# Side-chain replacements in a minibinder against PqqD

The target is coenzyme PQQ synthesis protein D (PqqD) from Bacteroidota.

Target sequence: MNLPKRNIRIADHSIVQEMGHGVVILNLNTEHFYELDEVGKRFWELLSDHQDSESVFNVLQDEYEVSAEQLQTDILRLIENLEKAELIVVS

Starting binder: PTPAEKKEILKILQATMKEAAKLNRRLLKIIKEGNGLPDVPIAPFEFDPHDEEGVTAGLSDDDKAEARELLKRLRKYIKILKILFSLLQQ

Every structure and outcome here comes from a prediction, with no binding measured in the laboratory.

## Candidate 1: F85H

F85H, in the binder's third helix, is predicted to be neutral. Phenylalanine rests against target I15 and L28, while histidine reaches only L28. A backbone hydrogen bond between binder F45 and target E35 also disappears, at no evident cost. The starting design stays.

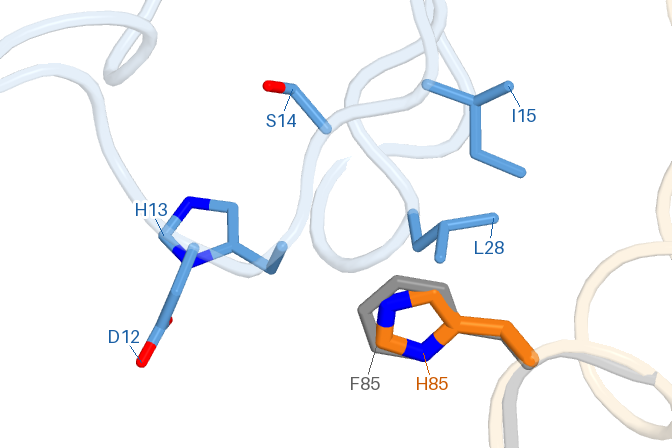
F85H, with the old side chain gray, the new one orange, and target residues including I15 and L28 blue. Each close-up shows one of several predicted models, with close polar atoms joined by dashes; the discussion ignores those that don't recur across predictions.

## Candidate 2: H50F

In a binder loop, H50F leaves predicted binding about the same. Phenylalanine still touches target E31 but cannot make histidine's hydrogen bond to it, suggesting that this bond contributes little. H50 is retained.

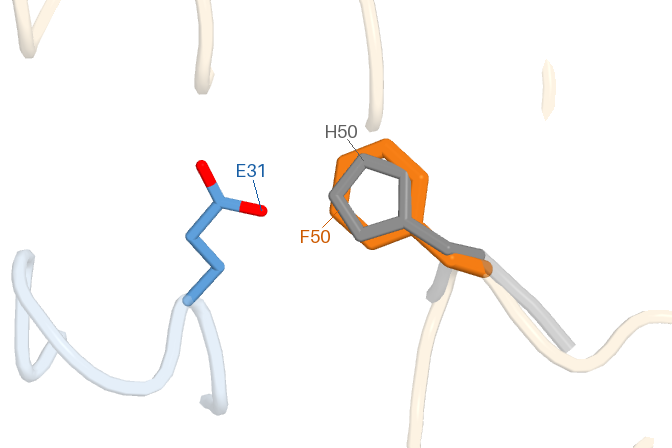
H50F beside target E31.

## Candidate 3: F45D

The binder strand replacement F45D is predicted to be neutral and is set aside. The backbone hydrogen bond with target E35 gives way to contact with target H32, and binder I42 loses its hold on target D37 and V39. The contacts do not explain why this rearrangement is tolerated.

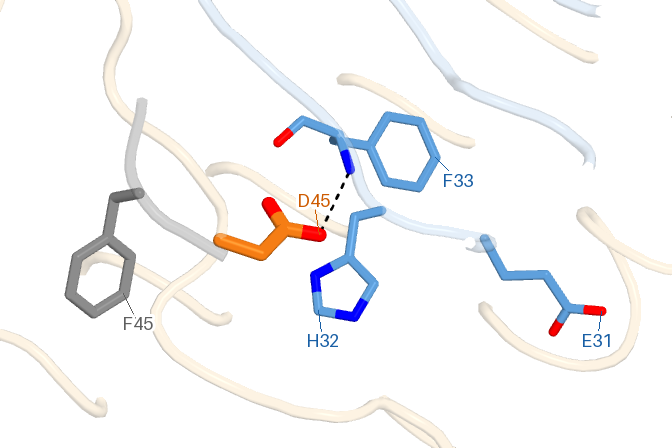
F45D near target E31, H32 and F33, with the old binder laid onto the new pose.

## Candidate 4: M17H

M17H, in the binder's first helix, is predicted to diminish binding sharply. Methionine spreads across target I15, Q17, V24, L26 and F33. Histidine adds target V16 but lets go of V24 and F33. Its rigid, polar ring probably fits this largely hydrophobic surface less well than a flexible chain, and M17 stays.

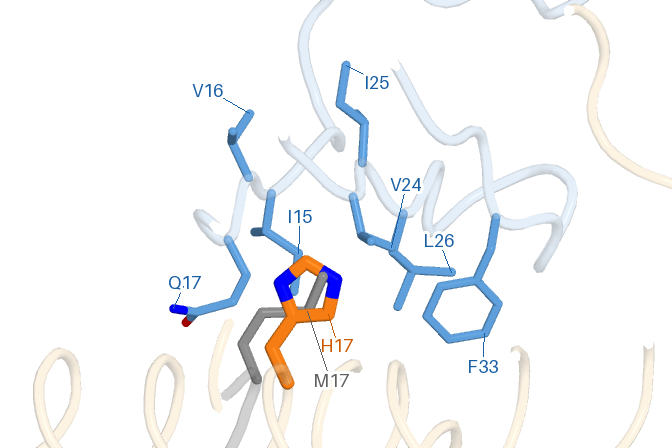
M17H among target I15, V16, Q17, V24, L26 and F33.

## Candidate 5: R25V

With R25V in its first helix, the design is a better predicted binder. Arginine lies against target M19, hydrogen-bonds to its backbone and forms a salt bridge with target E35. Valine keeps only the packing against M19, while binder K32 takes over the salt bridge and binder P44 gains target L78.

A compact hydrophobic group may suit M19 without the cost of immobilizing a long, charged chain. R25V is carried forward in the best design so far.

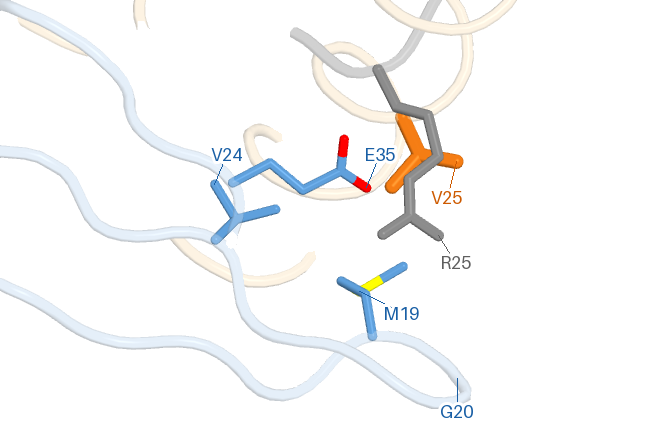
R25V with target M19, G20, V24 and E35.

## Candidate 6: F47E

F47E, in the binder's strand, is predicted neither to stabilize nor to destabilize the complex. Glutamate gives up the ring's packing against target F33 but preserves the backbone hydrogen bond to that residue. Main-chain pairing may matter more here than the side chain. The replacement is not kept.

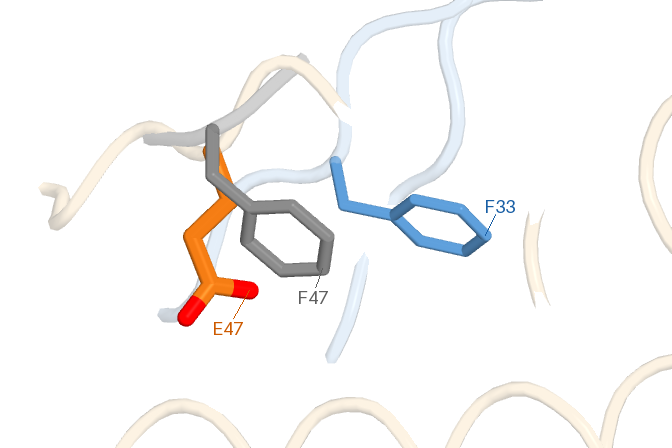
F47E next to target F33.

## Candidate 7: M17N

Predicted binding holds steady with M17N in the first helix. Asparagine loses target V24 and L26, but still touches I15 and hydrogen-bonds to Q17 and the V16 backbone. Binder N24 also gains a hydrogen bond to target Q17. Well-placed polar bonds plausibly make up for the lost packing. Without a net gain, methionine remains.

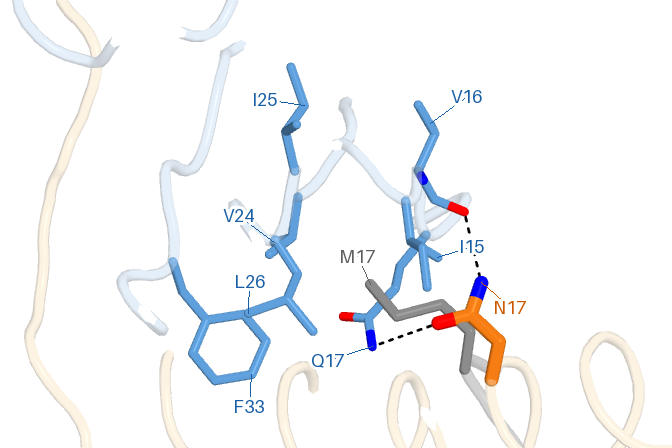
M17N among target I15, V16, Q17, V24 and L26.

## Candidate 8: M17V

At the same position, M17V is expected to give a much weaker binder and is dropped. Valine touches target I15 and Q17 but falls short of V24 and L26. Farther away, the backbone hydrogen bonds from binder I42 to target D37 and from binder F47 to target F33 disappear. The likely problem is that valine sacrifices methionine's reach without offering asparagine's hydrogen bonds in return.

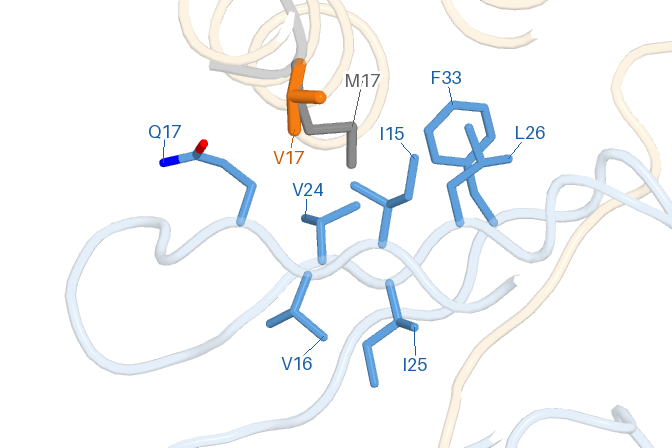
M17V facing target I15, Q17, V24 and L26.

## Candidate 9: L13A

L13A, earlier in the first helix, is predicted to be neutral. Leucine leans on target I15, whereas alanine has no lasting target contact. Binder L81 also loses I15, while binder K82 gains a hydrogen bond to the target L28 backbone, perhaps compensating. L13 is retained.

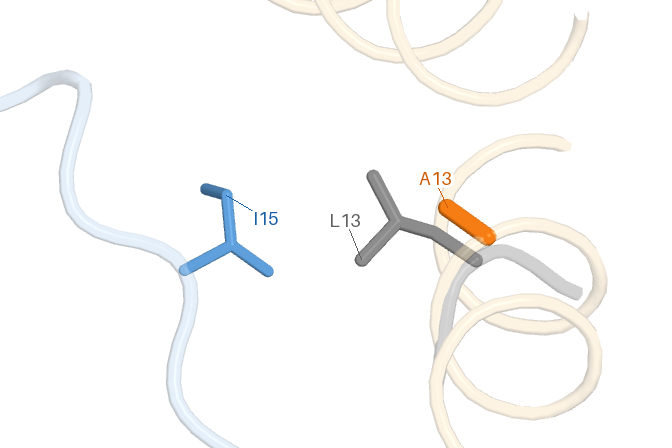
L13A beside target I15.

## Candidate 10: F85A

Trimming the third-helix side chain with F85A makes little difference to predicted binding. Alanine loses target I15 and only grazes target L28. The aromatic ring therefore seems dispensable, although the best design so far keeps it.

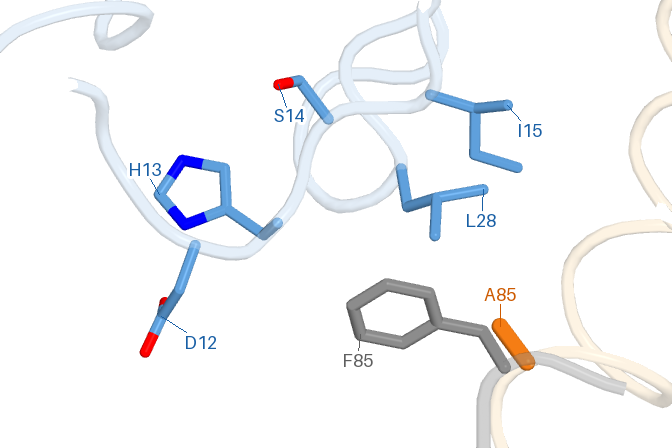
F85A near target H13, I15 and L28.

## Candidate 11: I78H

I78H, in the third helix, is predicted to destabilize the complex severely. Isoleucine nestles against target L26, E31 and F33. Histidine loses F33, and binder F47 loses its backbone hydrogen bond to the same residue. A polar ring may suit this hydrophobic spot poorly and disturb the neighboring strand pairing. The replacement is discarded.

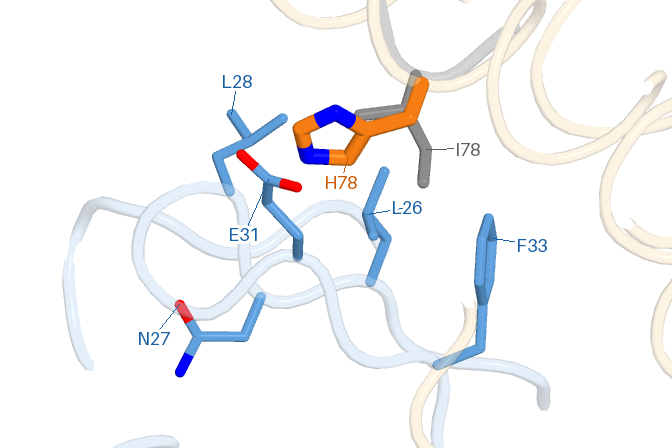
I78H with target L26, E31 and F33.

## Candidate 12: K18S

The first-helix replacement K18S is expected to bind about as well as the best design so far. Lysine lies along target Q17, which the shorter serine scarcely reaches. That contact appears to add little, and K18 stays.

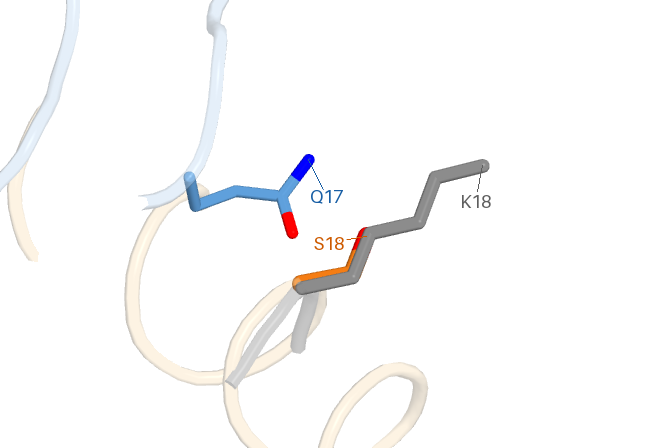
K18S beside target Q17.

## Candidate 13: F85M

F85M, in the third helix, is predicted to be neutral and is not adopted. Methionine preserves phenylalanine's hydrophobic contacts with target I15 and L28. Since histidine and alanine fare similarly with less packing, this position appears permissive.

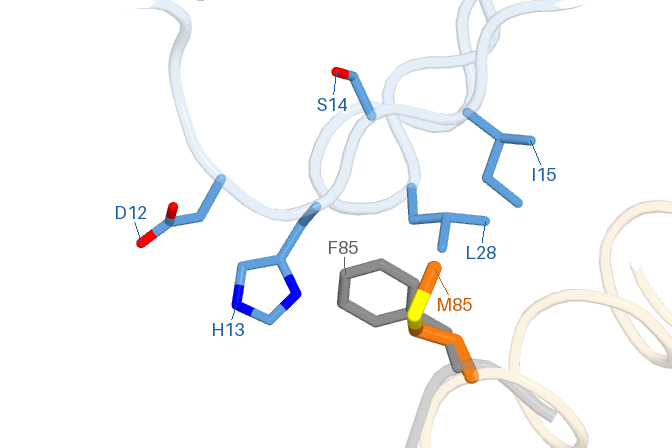
F85M near target H13, I15 and L28.

## Candidate 14: P44M

In the loop before the binder's strand, P44M yields neither a better nor a poorer predicted binder. Methionine keeps target L36 and N81 and trades target L78 for Y34 and L82. Binder A43 gains a backbone hydrogen bond with target D37, but binder K32 loses its salt bridge to target E35. The gains and losses may cancel, and proline remains.

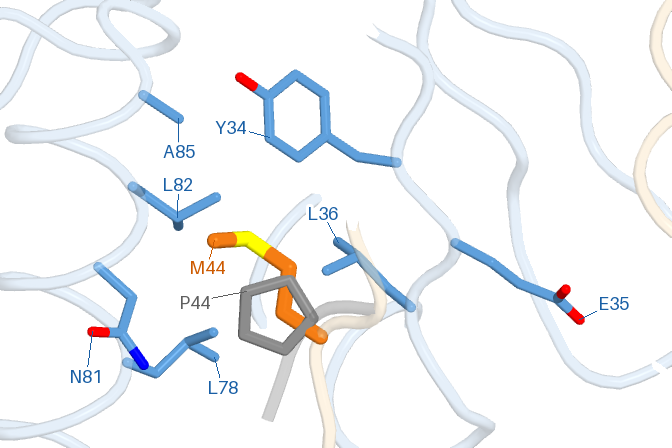
P44M among target Y34, L36, L78, N81 and L82.

## Candidate 15: I78K

I78K, in the third helix, is predicted to be deleterious. Lysine maintains contact with target L26, E31 and F33 and adds a hydrogen bond to the E31 backbone. In the binder's first helix, however, K22 and V25 lose target M19, and N24 loses target V24.

Placing a charge against hydrophobic residues is probably costly. Lysine's carbon chain still reaches F33, which may explain why the penalty is milder than histidine's. I78 stays.

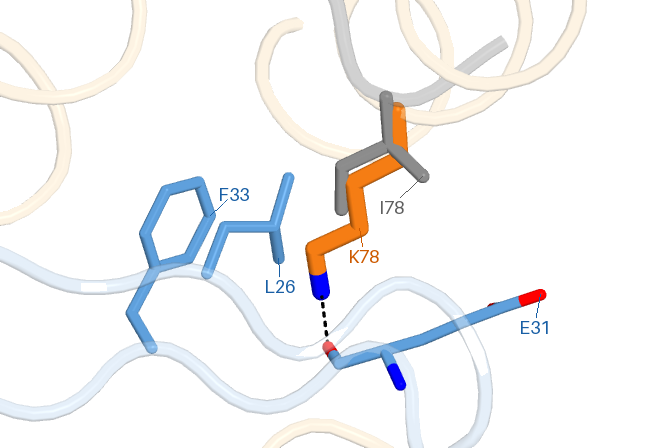
I78K with target L26, E31 and F33.

## Candidate 16: D62E

Predicted binding is essentially unchanged by D62E in the third helix. Neither side chain makes sustained contact with the target, and both carry the same charge, so the interface presumably feels little difference. D62 is retained.

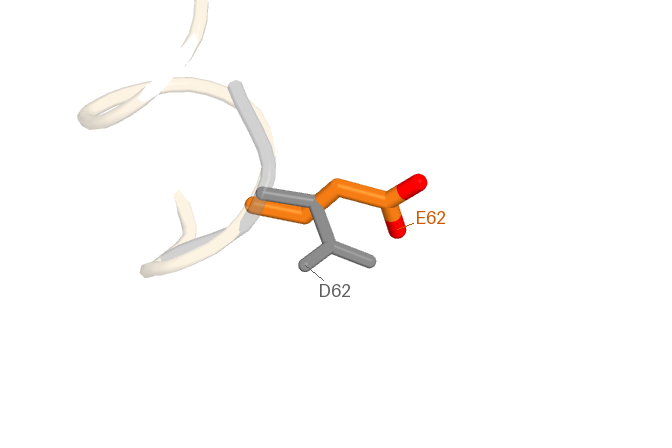
D62E, with no target residue close enough to be drawn.

## Candidate 17: L28V

L28V, in the binder's first helix, is predicted to boost binding. Valine touches target E35 just as leucine does, but E35 exchanges its salt bridge with binder K32 for a hydrogen bond with binder N24. The smaller side chain may let E35 settle more favorably, though the contacts alone do not establish this. L28V joins R25V in the best design so far.

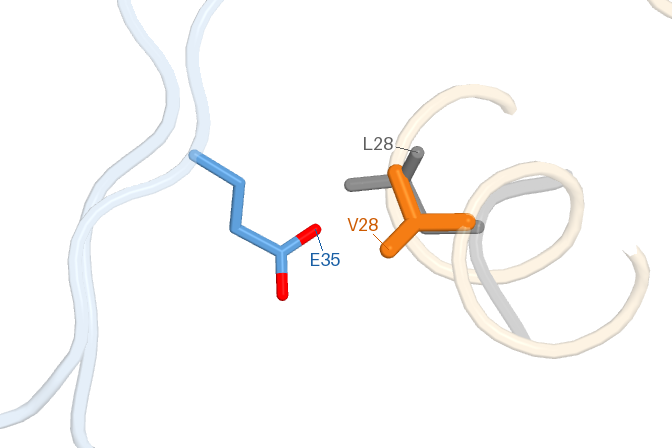
Binder L28V beside target E35.

## Candidate 18: F47V

F47V, in the binder's strand, is predicted to be neutral and is not kept. Like glutamate, valine loses the packing against target F33 while preserving the backbone hydrogen bond. New hydrogen bonds from binder E46 to target Y34 and binder D48 to target H32 may offset the loss of the one between binder N24 and target E35.

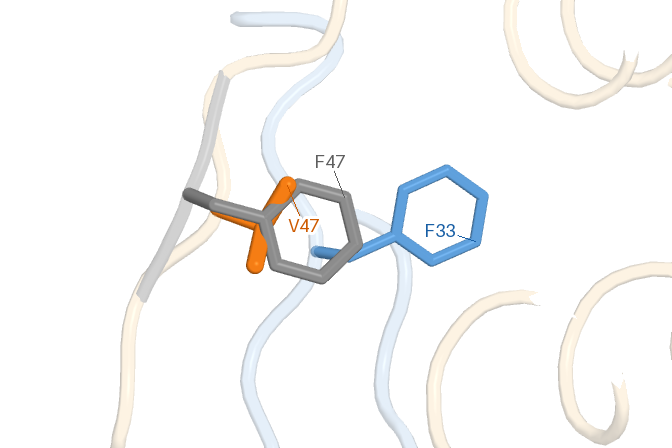
F47V next to target F33.

## The final design

The best design overall is R25V/L28V, a far better predicted binder than the start, with a confidently modelled interface.

Final sequence: PTPAEKKEILKILQATMKEAAKLNVRLVKIIKEGNGLPDVPIAPFEFDPHDEEGVTAGLSDDDKAEARELLKRLRKYIKILKILFSLLQQ

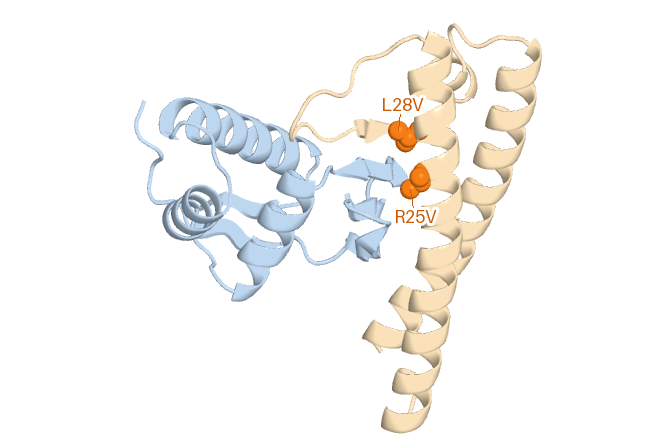
The whole final complex, with the target pale blue, the binder pale orange and the R25V/L28V side chains as orange spheres.

## What PqqD wants from a binder

The predictions favor covering the target's hydrophobic strand surface at I15, V24, L26 and F33, where binder positions 17 and 78 are the most sensitive of those tested. Position 17 suits a long, flexible methionine, or an asparagine that exchanges packing for hydrogen bonds. Position 78 favors hydrophobic isoleucine. The replacements to avoid are histidine or valine at 17 and histidine or lysine at 78.

Beside target M19 and E35, the predictions prefer compact valines at binder positions 25 and 28 over arginine and leucine, respectively.

In the final model, binder residues 45 and 47 pair through their backbones with target E35 and F33. Position 47 accepts quite different side chains while keeping its bond, and the bond at 45 can be lost without a clear predicted penalty. Binder positions 13, 18, 44, 50 and 85 touch the target yet tolerate the replacements tried, so a visible contact is not enough to show that a side chain matters.